The antibody Fv studied here covered a surface of loops and short stretches of strand on a DUF551 domain-containing protein from Pseudomonas. That surface was rich in arginine and lysine, with acidic and aromatic side chains among them.

Target sequence: MSQWIKCSDRLPGDELDGMMVIVAVQHCRRGLIAEADIWRKGKRKGSFDFWSKATHWQPLPAPPDADELEQQAQHQGKAVKP

Starting Fv: VH: QVQLQESGPGLVKPSETLSLTCTVSGFLSIEYSYHWVRQAPGKGLEWLGVIRVSGAAKYNTPFTSRLTISVDTSKNQFSLKLSSVTAADTAVYYCARSYRKAIDHWGQGTLVTVSS VL: EIVLTQSPDFQSVTPKEKVTITCRASQSVDDYLHWYQQKPDQSPKLLIKHATTLVSGIPSRFSGSGSGTDFTLTINSLEAEDAATYYCQQTDSDVWTFGQGTKLEIK

The predicted pose of the binder on its target:
Amino acid sequence: MSQWIKCSDRLPGDELDGMMVIVAVQHCRRGLIAEADIWRKGKRKGSFDFWSKATHWQPLPAPPDADELEQQAQHQGKAVKP
Amino acid sequence: QVQLQESGPGLVKPSETLSLTCTVSGFLSIEYSYHWVRQAPGKGLEWLGVIRVSGAAKYNTPFTSRLTISVDTSKNQFSLKLSSVTAADTAVYYCARSYRKAIDHWGQGTLVTVSS
Amino acid sequence: EIVLTQSPDFQSVTPKEKVTITCRASQSVDDYLHWYQQKPDQSPKLLIKHATTLVSGIPSRFSGSGSGTDFTLTINSLEAEDAATYYCQQTDSDVWTFGQGTKLEIK
């Protein structure tokens, strides 16, 4: 499940400075969209590097996890240990 | 230092499409945004819009229906097309680059005249 | 749309004097306010970024102050080469806007 974080509730922390996140924004031509953007920390308040009026954000999704790789190995006949 | 150079026709007929290209020295980078700004003779600066290498673009409100900004990363270029031009679109057109929301480099500008 | 109003529109000044140019935003822009200098027939040049940060290579006689809605560009001891038009710009919204400009001339 994707978990959108309202920007009004919580913005990214300083640990995400210079890192990509996903933002939700109302585009003038495309309606409500989700796009990648860079988080930038600031003196008092950070901001998204491109979309100033993003309403929600979330971290980038994790890469495929070990369960996917383990399932693939089982399909190829490889043993799986607990 | 990065250099930006505008190119395109200096004369465009009314109702036609104004088309300009900006060539950026080196490469286009995800850390920067790439802008078009214009200045009518004797007037102030007017921001037109911006694009990122991803193709994400934003436009100033009056131009949302007739302005398109595009990017070609393989050529280190981004471009402007402004349709249905009138004499009010006569201006010097600048391409520019921003870092962290401040424009830090400008092209030399190119005058485009809209005249029959 | 965030409107930026500069004051004055025009000022004729004597060299070595202190010059103050103001920029007022119609709503808070935090510190996403930048100052540019444009000499006749030249491209604009960034002087001050994020309200107060002097850009590398810009003379130390230039300074910026303010946050929120009220911002000031100061030239301490004006020099002849500072005759130019000065623009503020806000970048706190998805539509960026410039002030109308302030033209400085030398008496």
């Amino acid at each position: 499940m994707s978990q959108w974080i309202k920007c009004s509730d919580r913005l990214p922390g300083d640990e995400l400075d210079g890192m990509m996140v996903i933002v939700a924004v109302q585009h003038c031509r495309r309606g409500l969209i989700a796009e990648a953007d860079i988080w930038r920390k600031g003196k008092r308040k950070g901001s998204f590097d491109f979309w100033s009026k993003a309403t929600h954000w979330q971290p980038l999704p994790a890469p495929p996890d070990a369960d996917e790789l383990e399932q693939q190995a089982q399909h190829q006949g490889k043993a799986v240990k607990p | 230092q990065v250099q930006l150079q505008e190119s395109g026709p200096g004369l465009v007929k009314p109702s036609e499409t104004l088309s300009l290209t900006c060539t950026v020295s080196g490469f286009l980078s995800i850390e920067y945004s790439y802008h078009w700004v214009r200045q009518a003779p004797g007037k102030g600066l007017e921001w037109l819009g911006v694009i990122r290498v991803s193709g994400a673009a934003k436009y100033n409100t009056p131009f949302t229906s007739r302005l398109t900004i595009s990017v070609d990363t393989s050529k280190n270029q981004f471009s402007l097309k402004l349709s249905s031009v009138t004499a009010a679109d006569t201006a010097v057109y600048y391409c520019a680059r921003s870092y962290r929301k401040a424009i830090d480099h400008w092209g030399q500008g190119t005058l485009v005249t809209v005249s029959s | 749309e965030i409107v930026l109003t500069q004051s004055p529109d025009f000022q004729s000044v004597t060299p070595k004097e202190k010059v103050t140019i103001t920029c007022r935003a119609s709503q808070s822009v935090d510190d996403y306010l930048h100052w540019y200098q444009q000499k006749p027939d030249q491209s604009p040049k960034l002087l001050i970024k994020h309200a107060t940060t002097l850009v590398s290579g810009i003379p130390s006689r230039f300074s910026g102050s303010g946050s929120g809605t009220d911002f000031t560009l100061t030239i301490n001891s004006l020099e002849a080469e500072d005759a130019a038009t000065y623009y503020c710009q806000q970048t706190d919204s998805d539509v960026w806007t410039f002030g109308q400009g302030t033209k400085l001339e030398i008496k």

At the outset, heavy-chain CDR-H2 lay against target Phe50, CDR-H3 reached target Arg40 and Asp49, and the light chain followed the target loop from Lys43 to Lys53. Numbering is sequential along each chain and follows no antibody scheme.

All structures and changes in binding described here were computed, and none was measured. Each variant was built on and compared with the reference, the best design up to that point.

## Light-chain Thr53Tyr

Thr53Tyr replaced a CDR-L2 residue that had no stable contact with the target. The calculation was essentially indifferent, and the starting design remained the reference. The tyrosine rested against target Lys43, a contact that apparently added little.

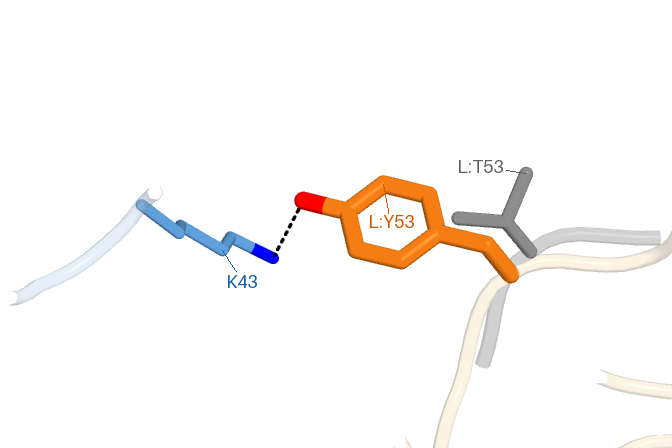
Light-chain Thr53Tyr, with the old side chain in gray, the new one in orange and target Lys43 in blue. Here and below, any dashes link polar atoms that lie close in one sampled model; the text goes by what most predictions agree on, which may be fewer bonds.

## Light-chain Tyr32Phe

In CDR-L1, Tyr32 lay against target Ser47 and hydrogen-bonded to it. Removing its hydroxyl with Tyr32Phe was predicted to strengthen binding, and this variant became the reference.

The ring stayed on Ser47 without the bond. The backbone of light-chain Ser93 gained a hydrogen bond to target Ser52, while light-chain Thr52 lost one to target Lys43. Burying a hydroxyl costs its interactions with water, and the bond to Ser47 may not have repaid that cost.

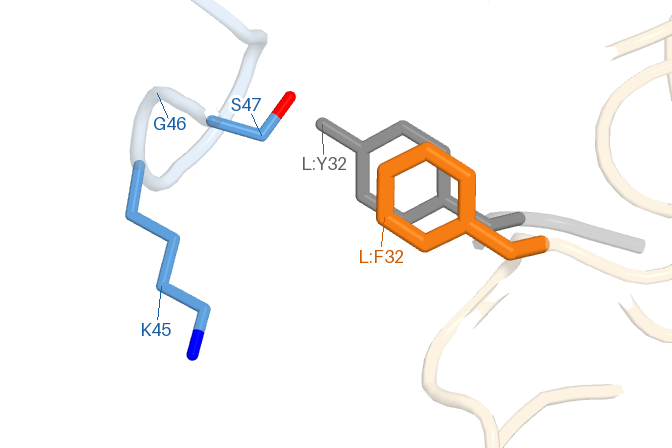
Light-chain Tyr32Phe beside target Lys45, Gly46 and Ser47.

## Light-chain Asp94Ser

Asp94Ser shortened a CDR-L3 residue that touched target Trp51 and Ser52 and hydrogen-bonded to the backbone of Ser52 and Lys53. The calculation disfavored it, so aspartate stayed. Serine only grazed Ser52 and Lys53, probably lacking the reach to hold their backbone.

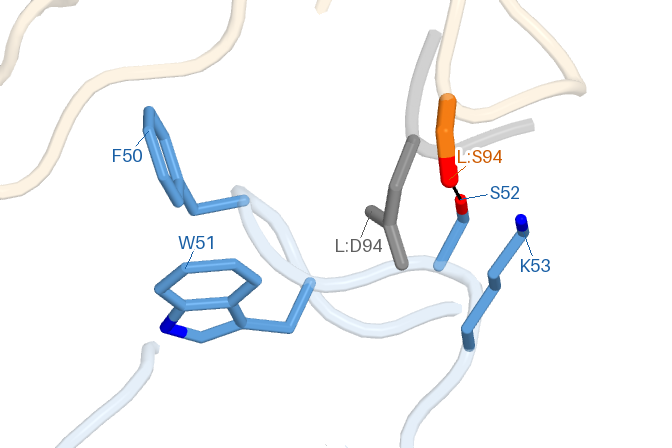
Light-chain Asp94Ser with target Trp51, Ser52 and Lys53.

## Heavy-chain Arg100Glu

Arg100 in CDR-H3 pressed against target Arg40, bringing like charges together. The charge reversal Arg100Glu was predicted to weaken binding and was dropped. Glutamate did form a salt bridge with Arg40, which suggests that complementary charge could not make up for a smaller packing surface.

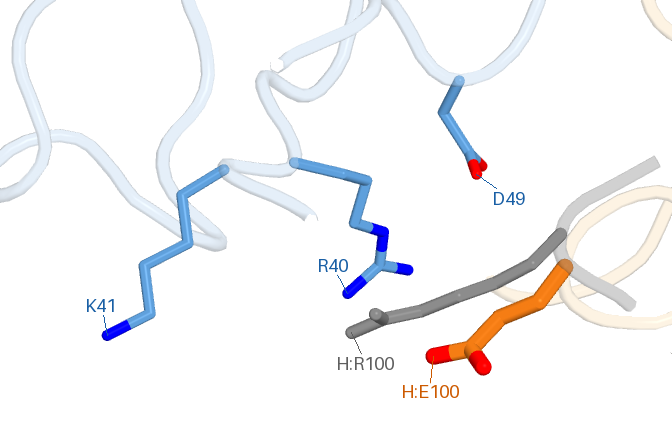
Heavy-chain Arg100Glu near target Arg40, Lys41 and Asp49.

## Heavy-chain Val50Ile

Val50Ile enlarged a CDR-H2 side chain that sat against target Phe50. The variant was disfavored by the calculation, and valine was kept. Isoleucine still met Phe50, but heavy-chain Thr64 lost contact with target Cys28. Extra bulk in a snug site may have shifted the fit.

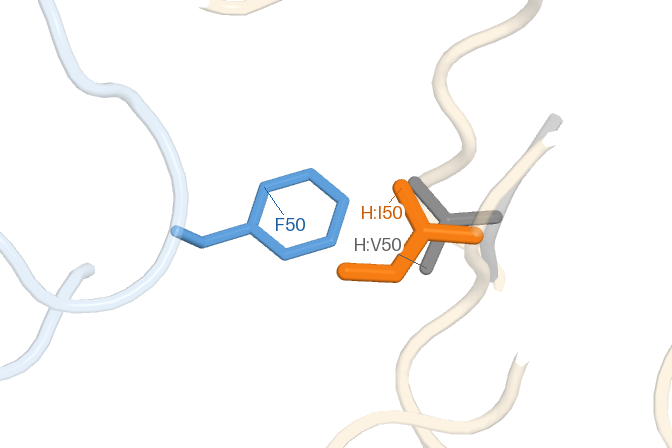
Heavy-chain Val50Ile beside target Phe50.

## Light-chain Asp94Asn

Asp94Asn removed the charge from the residue that touched target Trp51 and held the backbone of Ser52 and Lys53. Predicted binding hardly changed, and the reference stood. Asparagine kept the packing and backbone bond at Ser52. Set beside the serine result, this suggested that size and hydrogen bonding mattered more than charge.

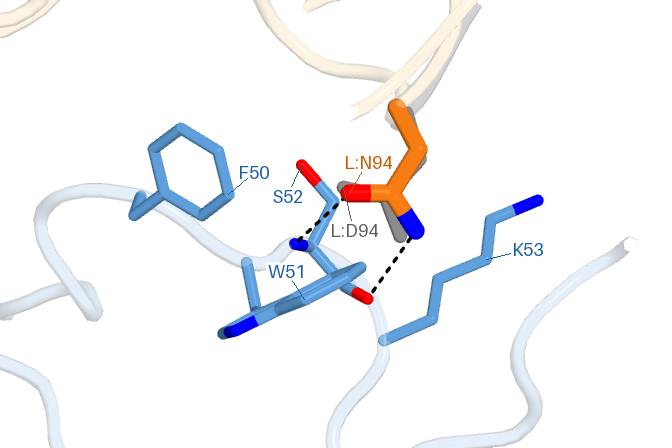
Light-chain Asp94Asn with target Trp51, Ser52 and Lys53.

## Heavy-chain Arg100Trp

Arg100Trp put a large aromatic ring in place of the arginine that abutted target Arg40. The calculation favored this replacement, and it joined light-chain Tyr32Phe in the reference.

Tryptophan spread across target Arg40, Gly42, Ser47 and Asp49. Elsewhere, heavy-chain Ile30 reached target Met20, heavy-chain Arg52 formed a salt bridge with target Asp37, and heavy-chain Tyr99 hydrogen-bonded to target Arg40, although the light-chain Ser93 bond was lost. Since glutamate had also removed the repulsion, broad packing was the likelier source of the gain.

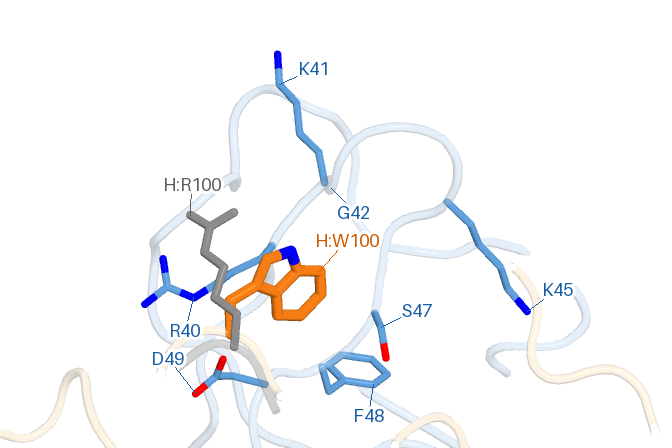
Heavy-chain Arg100Trp among target Arg40, Gly42, Ser47 and Asp49.

## Heavy-chain Tyr99Trp

The neighboring Tyr99 leaned on target Arg40 as well as hydrogen-bonding to it. Tyr99Trp left predicted binding about level and was not adopted. Tryptophan kept the packing without the bond. A new backbone bond from light-chain Asp92 to target Lys53 may have offset this and the loss of heavy-chain Ile30's contact with target Met20.

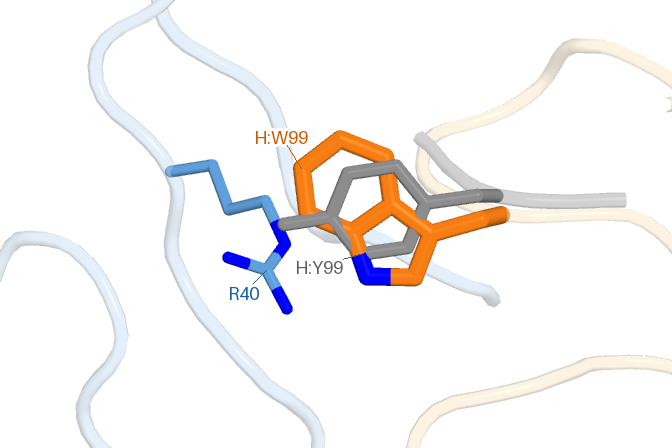
Heavy-chain Tyr99Trp beside target Arg40.

## Heavy-chain Ser54Phe

Ser54 in CDR-H2 made no lasting contact with the target. Ser54Phe was predicted to strengthen binding and was carried into the reference.

The new ring settled on target Ala36. Heavy-chain Arg52 added a salt bridge to target Glu35, and heavy-chain Ala56 came against target His27 and Arg30. A hydrophobic foothold on the strand probably helped seat the rest of CDR-H2.

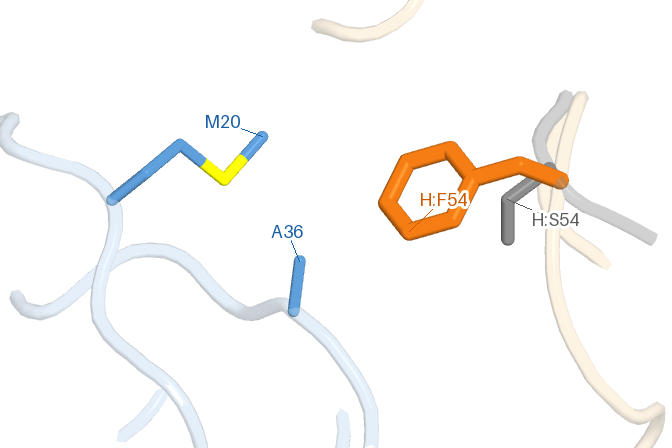
Heavy-chain Ser54Phe with target Met20 and Ala36.

## Heavy-chain Lys58Trp

Lys58Trp replaced a CDR-H2 lysine that lay along target Phe50 and Trp51 and hydrogen-bonded to the Phe50 backbone. The calculation strongly disfavored it, and lysine remained.

Tryptophan touched only Trp51, and the salt bridge between light-chain Asp92 and target Lys53 was among the losses elsewhere. Lysine offers a slender hydrocarbon stem with a hydrogen-bonding tip, a combination the rigid ring apparently could not reproduce.

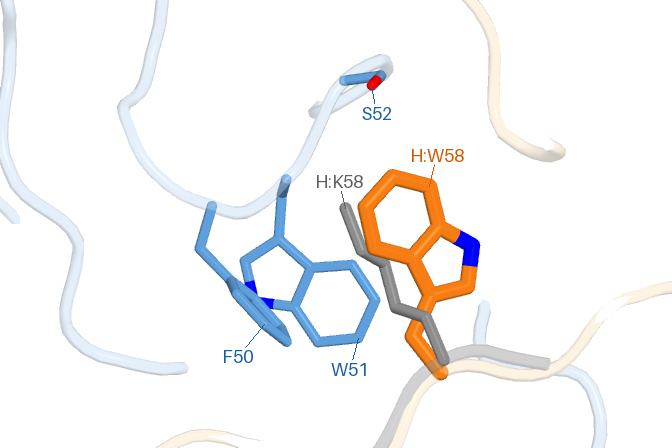
Heavy-chain Lys58Trp near target Phe50, Trp51 and Ser52.

## Heavy-chain Trp100Tyr

In the reference, Trp100 covered target Arg40, Ser47 and Asp49. Binding was predicted to weaken with Trp100Tyr, which was set aside. Tyrosine kept Arg40 and Ser47 but missed Asp49, suggesting that the area of the ring mattered beyond its being aromatic.

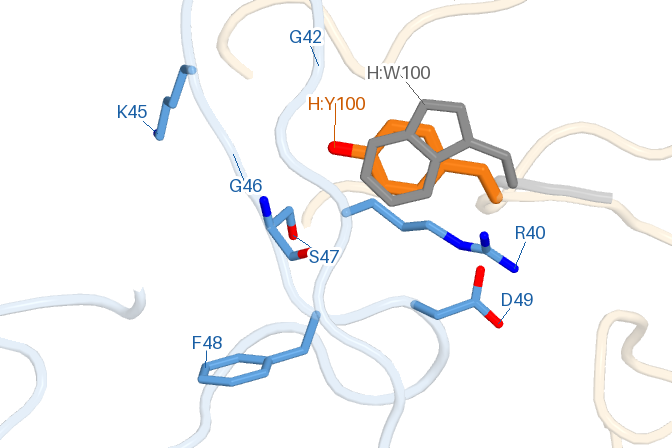
Heavy-chain Trp100Tyr among target Arg40, Ser47 and Asp49.

## Heavy-chain Ala56Gly

Ala56 in CDR-H2 nestled against target His27 and Arg30, with its backbone hydrogen-bonded to target Glu35. Ala56Gly was disfavored by the calculation and went no further. Glycine merely brushed target Glu35, Phe50 and Trp51. Deleting the methyl group likely both removed packing and loosened the loop.

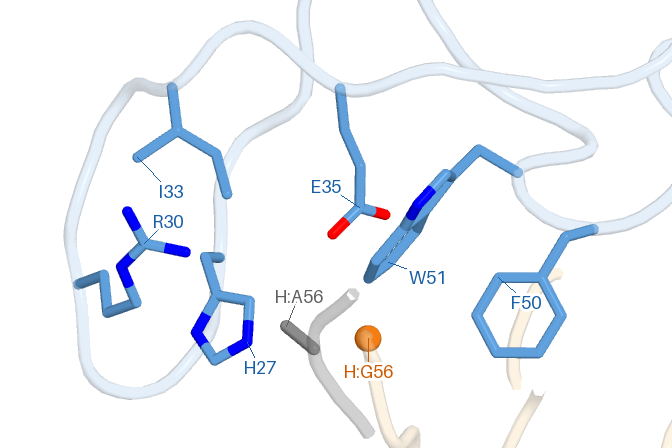
Heavy-chain Ala56Gly with target His27, Arg30 and Glu35.

## Light-chain Asp94Asn in a different background

Asp94Asn recurred with heavy-chain Trp100 and Phe54 in place, the aspartate still touching target Trp51 and bonding to the backbone of Ser52 and Lys53. The calculation again showed no real preference, so aspartate stayed. Asparagine preserved all of these contacts, supporting the inference that the charge was dispensable.

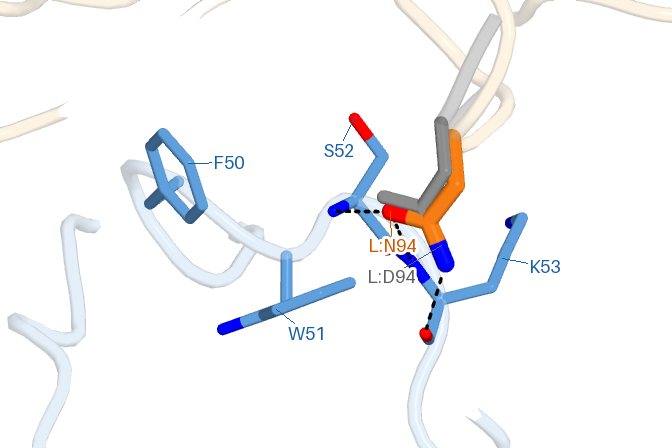
Light-chain Asp94Asn alongside target Phe50 through Lys53.

## Light-chain Thr52Ser

Thr52Ser trimmed a methyl group from a CDR-L2 residue that, in this reference, hydrogen-bonded to target Lys43. Binding was predicted to stay much the same, and threonine was retained. Serine made the same bond, so the hydroxyl seemed sufficient.

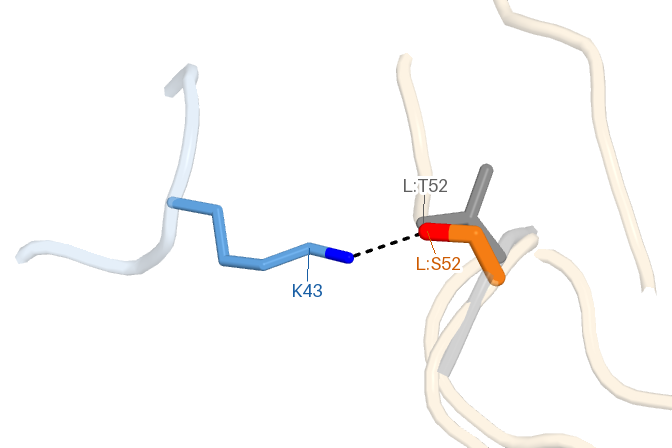
Light-chain Thr52Ser beside target Lys43.

## Heavy-chain Ser33Phe

Ser33 in CDR-H1 touched target Phe50. Ser33Phe came out roughly neutral in the calculation and was not carried forward. The ring reached target Asp49 as well as Phe50, but heavy-chain Tyr99 stopped packing against target Arg40, so gain and loss may have cancelled.

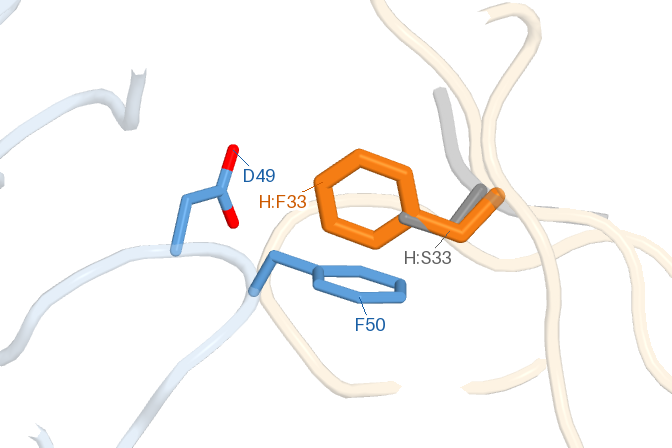
Heavy-chain Ser33Phe with target Asp49 and Phe50.

## Heavy-chain Lys101Asn

Lys101 in CDR-H3 hydrogen-bonded to target Ser47, Ser52 and the Phe48 backbone while resting on Asp49. Lys101Asn was predicted to weaken binding, leaving the reference unchanged.

Asparagine bonded only to the Asp49 backbone, and heavy-chain Trp100 lost touch with target Ser47 and Asp49. New light-chain bonds to target Ser52 did not compensate. The long lysine probably held this target loop where the tryptophan could cover it.

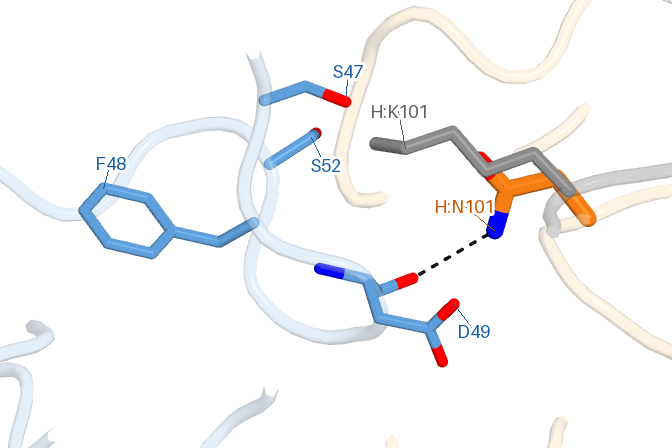
Heavy-chain Lys101Asn among target Ser47, Phe48, Asp49 and Ser52.

## Heavy-chain Arg52Leu

Arg52 in CDR-H2 formed salt bridges with target Glu35 and Asp37, bonded to the Ala36 backbone and lay against Phe50. With Arg52Leu, binding was predicted to weaken greatly, and arginine was kept.

Leucine preserved only the Phe50 contact, and heavy-chain Ser33, Phe54 and Ala56 each lost packing. The arginine appeared to anchor its neighbors by gripping the acidic strand, which a nonpolar side chain could not do.

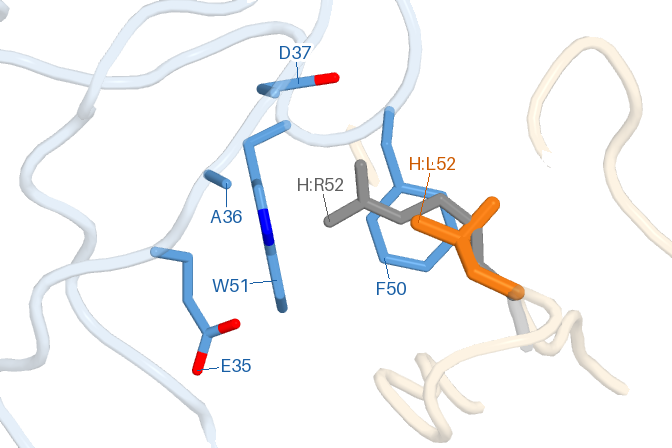
Heavy-chain Arg52Leu near target Glu35, Ala36, Asp37 and Phe50.

## Heavy-chain Trp100Glu

Trp100Glu exchanged the ring spanning target Arg40, Ser47 and Asp49 for an acidic side chain. The calculation disfavored the replacement, and it was discarded. Glutamate scarcely reached Arg40 and Asp49, while heavy-chain Tyr99, heavy-chain Lys101 and light-chain Phe32 all lost contacts. Surface coverage again seemed to outweigh charge.

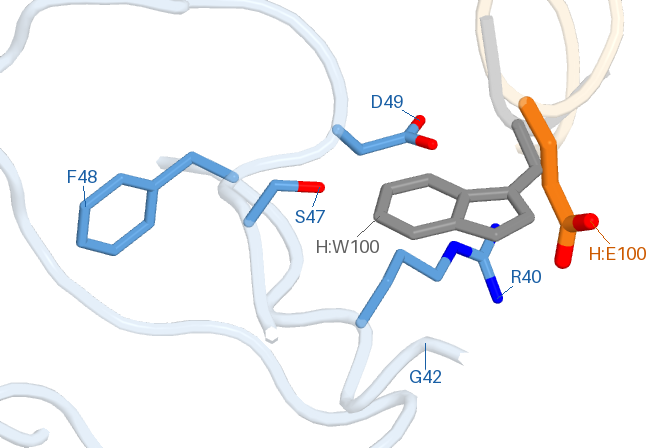
Heavy-chain Trp100Glu with target Arg40, Ser47 and Asp49.

## The final design and what the predictions favored

The best design combined light-chain Tyr32Phe with heavy-chain Ser54Phe/Arg100Trp. The calculation strongly favored it over the starting Fv, and its interface was modelled with confidence.

Final Fv: VH: QVQLQESGPGLVKPSETLSLTCTVSGFLSIEYSYHWVRQAPGKGLEWLGVIRVFGAAKYNTPFTSRLTISVDTSKNQFSLKLSSVTAADTAVYYCARSYWKAIDHWGQGTLVTVSS VL: EIVLTQSPDFQSVTPKEKVTITCRASQSVDDFLHWYQQKPDQSPKLLIKHATTLVSGIPSRFSGSGSGTDFTLTINSLEAEDAATYYCQQTDSDVWTFGQGTKLEIK

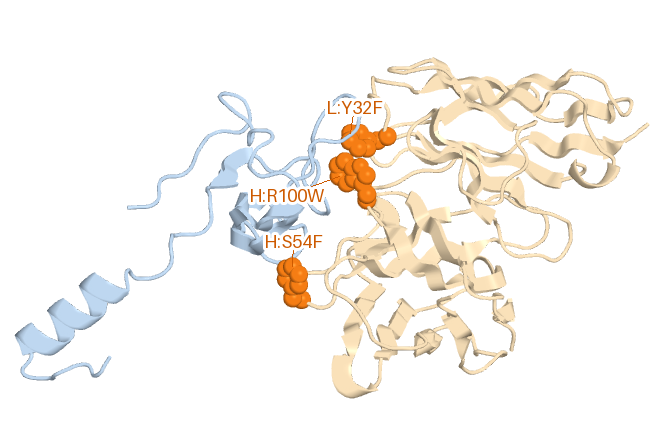
The final complex, with the target in pale blue, the binder in pale orange and the side chains that differ from the start as orange spheres.

The predictions favored an interface carried by CDR-H2 and CDR-H3. Despite the target's many basic residues, they called for long, positive heavy-chain side chains with specific partners: Arg52 at target Glu35 and Asp37, Lys58 at target Phe50 and Trp51, and Lys101 along the target loop from Ser47 to Ser52. Around these, they favored tryptophan at heavy-chain position 100, phenylalanine at 54, and the compact valine and alanine at 50 and 56.

In the light chain, they preferred phenylalanine to tyrosine at position 32 and accepted aspartate or asparagine at 94 to reach the target backbone. Larger rings at light-chain 53 or heavy-chain 33 and 99 brought no predicted benefit.

The predictions argued most strongly against trading heavy-chain Arg52 or Lys58 for hydrophobic residues. They also disfavored shortening heavy-chain Lys101 or light-chain Asp94, enlarging heavy-chain Val50, reducing heavy-chain Ala56 to glycine, and giving heavy-chain position 100 a smaller ring or a negative charge.